# A minibinder against halobacterial adenylate kinase

The target is adenylate kinase from Halobacteria, possibly a single domain of it.

Target sequence: MAVTLVSGVTGVGLSSVCQAVRRGLGEEYKLINFGDVMLEQAATSGITTERKDLGELSQTQTRRLQRRAGEFVADEAQTADILLSTHLAVETSAGYIQGLPAEVLHDVSPTAFILVEADPETILERRRGSGRELREASERKVAFEQDLNRSAALQYARDQNAPVRFIENEGGIDEAAERMADTL

Starting design: SEVEERVEEEYKEFMELLKKVKNPDSKELFLETVQQIMKKSKGEEKKKAIRFILNVLKFYLILNR

The 65-residue binder sits on the target through its second and third helices. Helix 2 reaches from the target's R140 and F144 to A94 and Y96. Helix 3 runs from the target's Q59 and R63, across the strand residues A89, I97 and Q98, to the helical face around S151 and Q155.

Every structure and outcome here is computed, not measured. Each step makes substitutions in the incumbent, the best design so far, and is compared with it.

## L29V and S41T

The binder's L29, in helix 2, rests against target K141 and F144, while loop residue S41 grazes target A94. Substituting both is expected to hurt. The variant has no reliable placement, and neither change can be singled out.

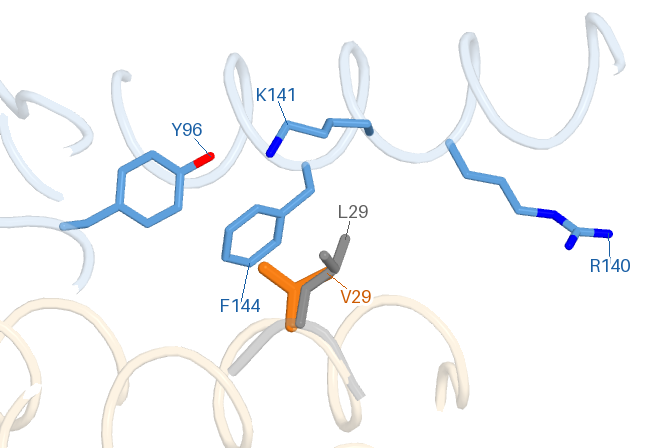
L29V near target R140, K141 and F144, with the old side chain gray, the new one orange and target residues blue. Only one of the repeated predictions is pictured each time, with dashes for its possible hydrogen bonds; only those that persist from model to model count as bonds in the text.

## S26R

S26, in helix 2, makes only glancing contact with target F144. Arginine is expected to help and joins the incumbent. It lies against target A143 and F144 and forms a salt bridge with D147, probably because it has the reach and charge that serine lacks. The binder's K48 also gains a salt bridge to target E103.

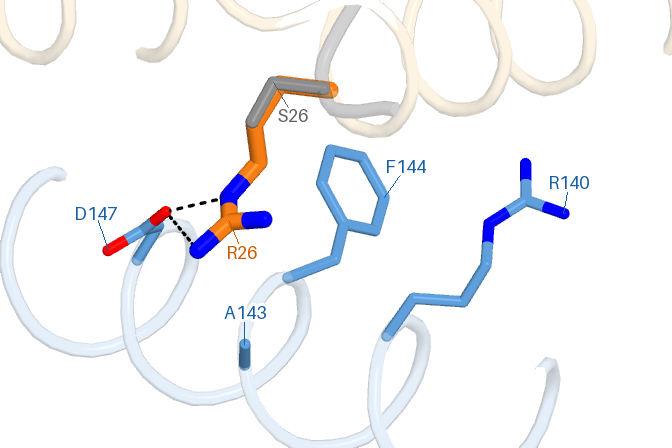
S26R with target A143, F144 and D147.

## R26N and E45Y

R26 pairs with target D147, and E45, in helix 3, touches target Q59 and pairs with R63. The double substitution is expected to hurt. Its pose is uncertain, plausibly because both charge pairs are removed.

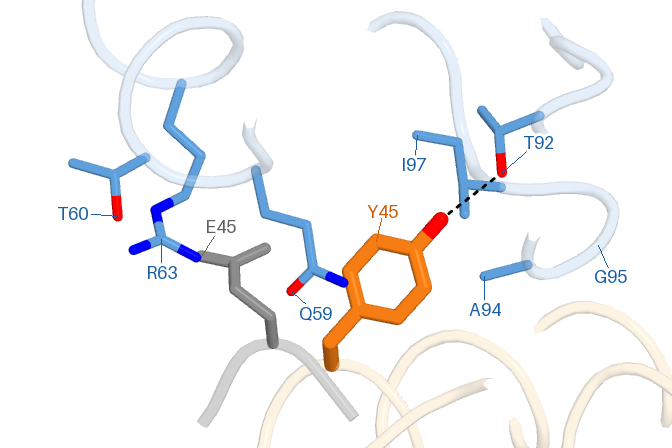
E45Y with target Q59, T60 and R63.

## L29V and E45K

In the incumbent, L29 contacts target R140 and F144, and E45 still bridges to target R63. Together these substitutions are expected to hurt badly. No dependable pose emerges. Lysine may be repelled by R63, though the shorter valine could also contribute.

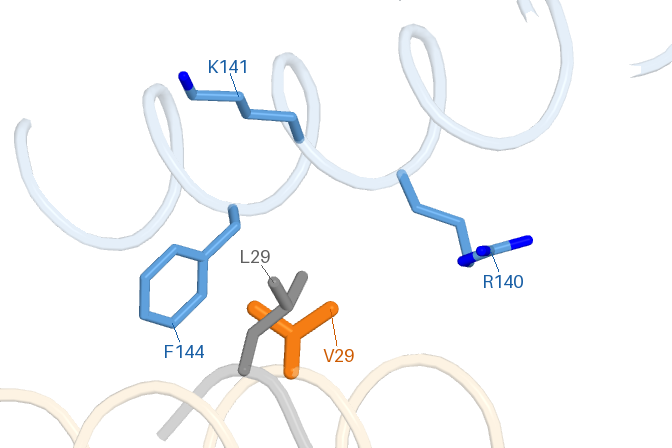
L29V with target R140, K141 and F144.

## F52V

F52, in helix 3, nestles among target A89, I97, Q98 and A152. Valine alone is expected to hurt a great deal. The binder cannot be placed with confidence, suggesting that a small branched side chain leaves too much of this largely nonpolar site empty.

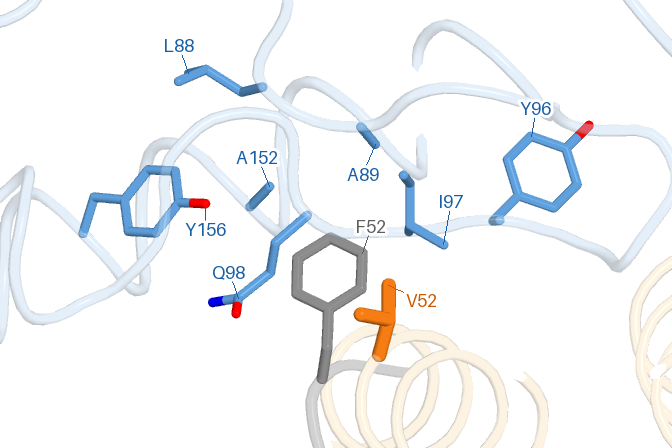
F52V with target A89, I97, Q98 and A152.

## R26M

R26 combines contact with target A143 and F144 with its salt bridge to D147. Switching to methionine is expected to hurt. Of these partners only F144 remains, although the binder's N55 gains a hydrogen bond to target Q155. A long side chain apparently needs the positive charge too.

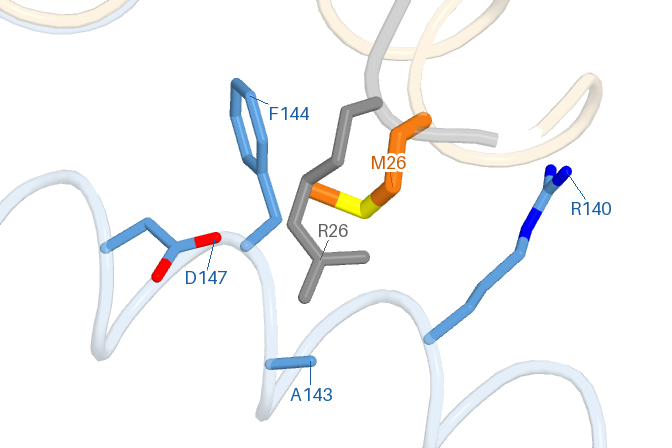
R26M with target A143, F144 and D147.

## R26K and E45D

R26 and E45 pair with target D147 and R63, respectively, and both substitutions preserve charge. The combination is expected to help and is carried forward.

K26 keeps its salt bridge but gives up the packing. D45 retains target Q59 and R63 and adds a hydrogen bond to T60. The binder's F52 picks up target Y96 and its N55 bonds to Q155, while its K48 loses E103. The shorter acid may fit better, but the two effects cannot be separated.

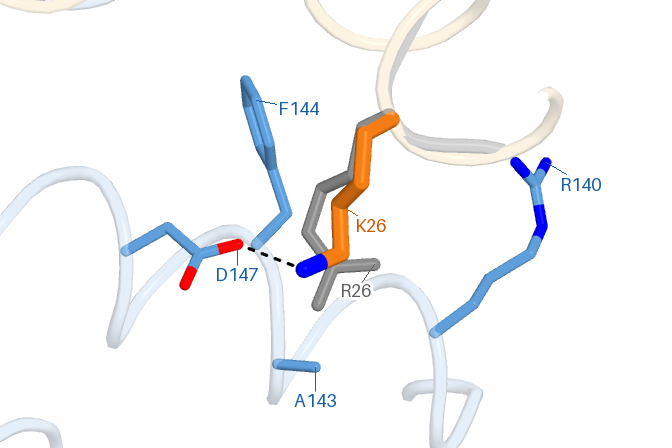
R26K with target F144 and D147.

## K26E and F52L

K26 pairs with target D147, and F52 fills the site around target I97. This step is expected to hurt severely. The prediction settles on no clear pose. An acid now faces an acid and the aromatic ring is gone, and either could be responsible.

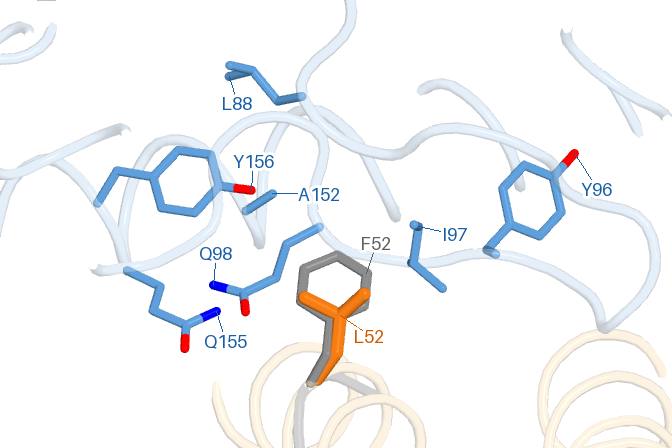
F52L, laid onto the earlier design's pose, with target Y96, I97, Q98 and A152.

## L29Q

L29 lies against target R140, K141 and F144. Glutamine here is expected to hurt. It keeps F144 and hydrogen-bonds to the R140 backbone but loses K141. The new bond probably does not repay the loss of leucine's nonpolar surface.

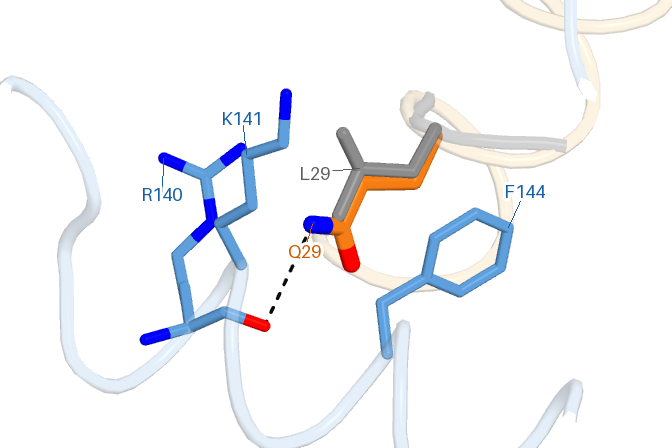
L29Q with target R140, K141 and F144.

## Q36K

Q36, in helix 2, touches A94 in a target loop. Lysine is expected to help, giving a new incumbent. It contacts both A94 and G95, so its longer aliphatic stretch may cover the loop better.

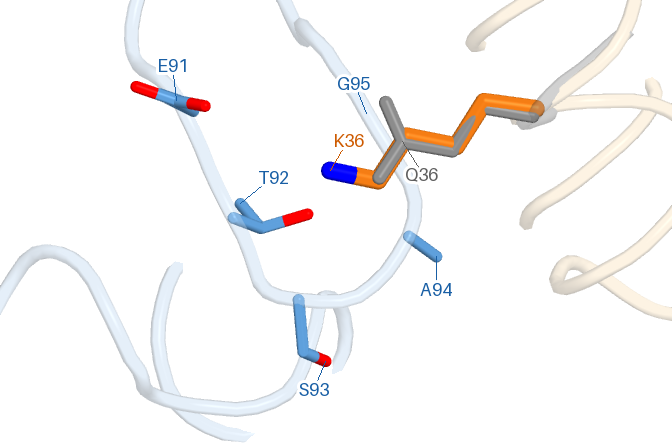
Q36K with target E91, A94 and G95.

## I37L and F52N

I37, in helix 2, brushes target A94, G95 and Y96, while F52 sits against target A89, I97, Q98 and A152. The pair is expected to hurt greatly, and no trustworthy pose remains. A small polar residue at 52 is the likelier cause, though it is not tested alone.

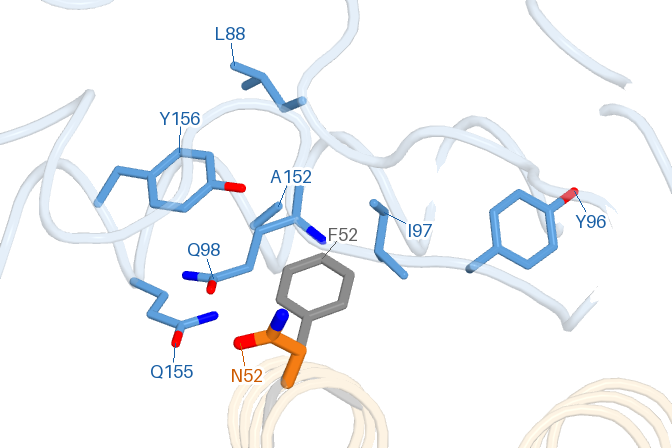
F52N, laid onto the earlier design's pose, with target I97, Q98 and A152.

## I62E

I62, in helix 3, has no consistent contact with the target. Making it glutamate is expected to hurt. E62 only skims target R158, and hydrogen bonds disappear from the binder's N55 to Q155 and from its Y60 backbone to S151. The cost may be indirect, through a shift of the helix.

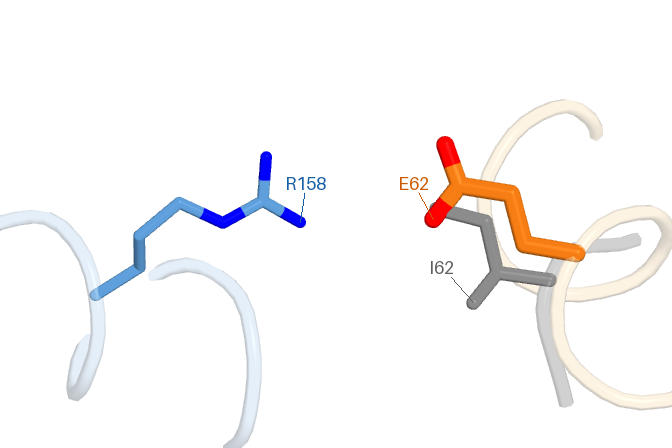
I62E with target R158.

## F52S and F59E

F52 occupies the site by target I97, and F59, further along helix 3, covers target S151, L154, Q155 and R158. Replacing both is expected to hurt heavily. The binder's position becomes uncertain, as might follow from trading both rings for polar groups.

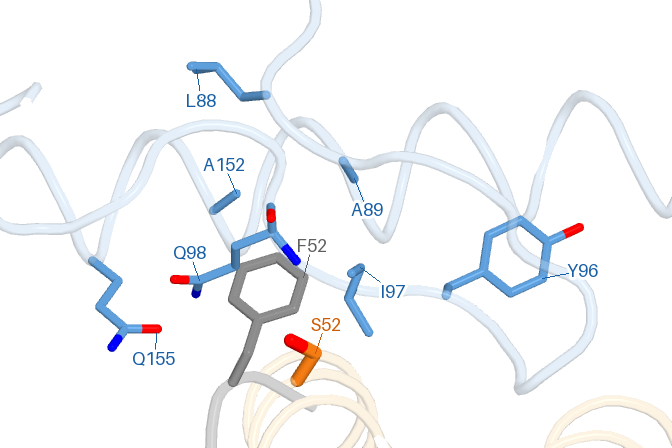
F52S with target A89, I97, Q98 and A152.

## E28D and F52Y

E28, in helix 2, forms a salt bridge with target R140, and F52 contacts target A89, I97, Q98 and A152. These conservative substitutions are expected to hurt sharply. There is no convincing pose. The site may lack room for a hydroxyl, or aspartate may fall short of R140.

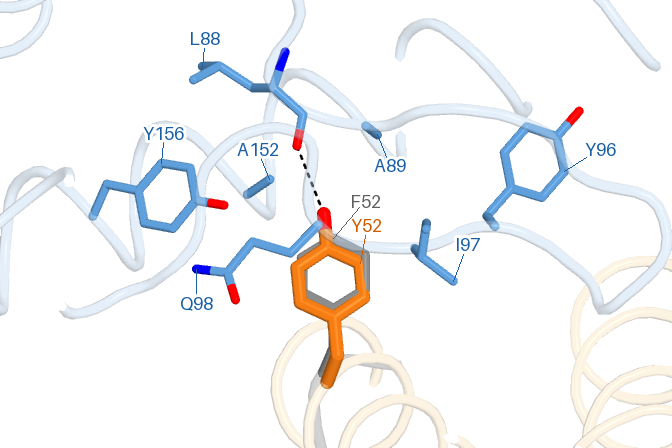
F52Y with target A89, I97, Q98 and A152.

## K48R

K48, in helix 3, sits close to the like-charged target R63. Arginine is expected to help and is kept. The charges remain close, but R48 now packs against R63. Guanidinium groups can stack, which may offset some repulsion.

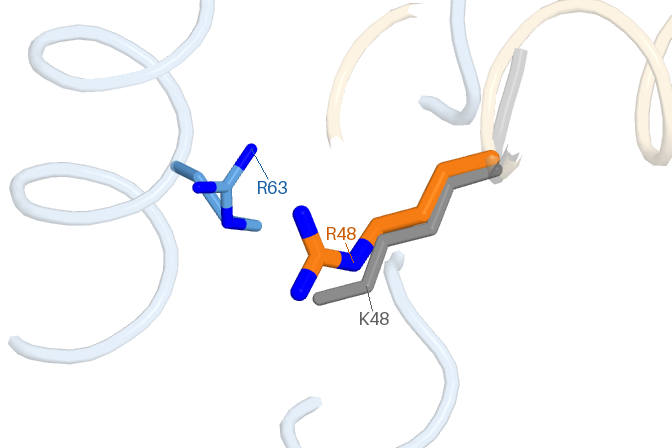
K48R with target R63.

## V56I and F59I

In helix 3, V56 touches target L148 and S151, and F59 spans target S151, L154, Q155 and R158. The two isoleucines are expected to help, and both enter the incumbent. I56 keeps the same partners and I59 loses only R158. Redistributed bulk may seat the helix better, but the contacts do not explain the gain.

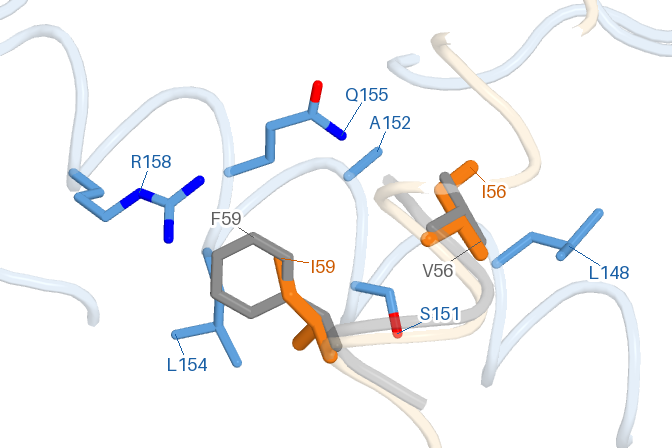
V56I and F59I with target L148, S151, L154 and Q155.

## K36L

K36 now rests on target G95. Leucine is expected to make little difference, so lysine stays. L36 contacts target S93, A94 and G95, suggesting that nonpolar coverage of the loop can serve about as well without a charge.

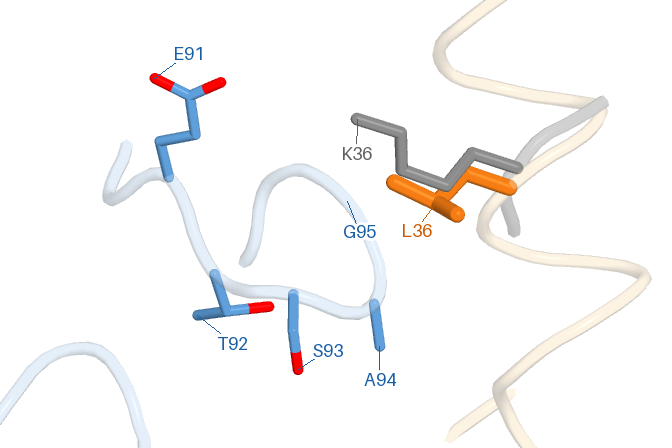
K36L with target S93, A94 and G95.

## T33A and I56L

T33, in helix 2, leans on target Y96, and I56 on target L148 and S151. This pair is expected to help and is adopted.

A33 keeps Y96, while L56 adds target A152 and a backbone hydrogen bond to S151. The binder's K36 gains a salt bridge to target E91, and its S41 bonds to the A94 backbone. Its K26 and F52 lose contact with target A143 and A152, respectively. The binder seems to settle differently, though neither substitution can take the credit alone.

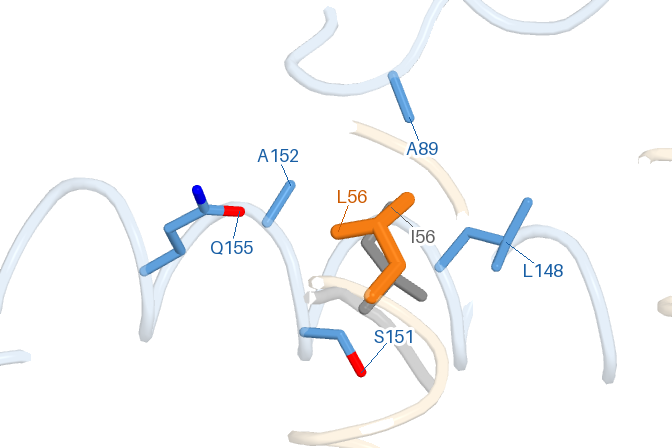
I56L with target L148, S151 and A152.

## The resulting design

Best design overall: SEVEERVEEEYKEFMELLKKVKNPDKKELFLEAVQKIMKKSKGEDKKRAIRFILNLLKIYLILNR

It carries S26K, T33A, Q36K, E45D, K48R, V56L and F59I. Its predicted interface is confident, and it is expected to be far better than the starting design.

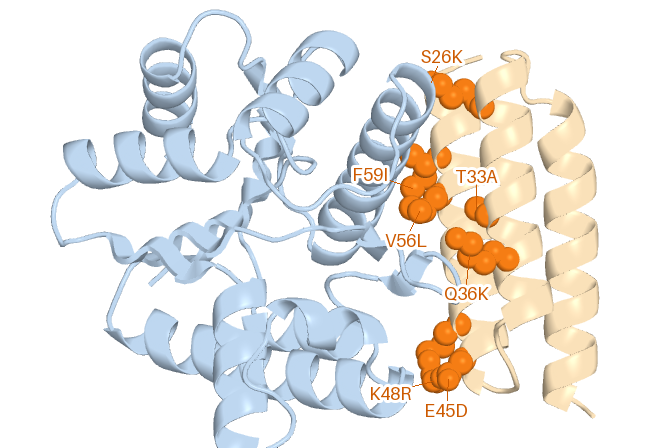
The final complex, with the target pale blue, the binder pale orange and side chains that differ from the start as orange spheres.

## What the target wants

The predictions favor a nonpolar core, with the binder's F52 against target A89, Y96, I97 and Q98. Every variant lacking it fares far worse, though only valine is tested alone. Binder L29 and F30 cover target F144, and the aliphatic L56, I59 and L63 line the target helix from L148 to Q155. Alanine suffices at binder position 33, against target Y96.

Around that core, the predictions favor a positive residue at binder position 26 for target D147, an acid at 45 for target R63, and arginine over lysine at 48. Binder D25 and E28 pair with target R140, and either lysine or leucine at 36 suits the loop around target G95.

They disfavor replacing the binder's F52, removing or reversing the charges at 26 and 45, putting glutamine at 29, and placing glutamate at 62, even though that position has little direct contact.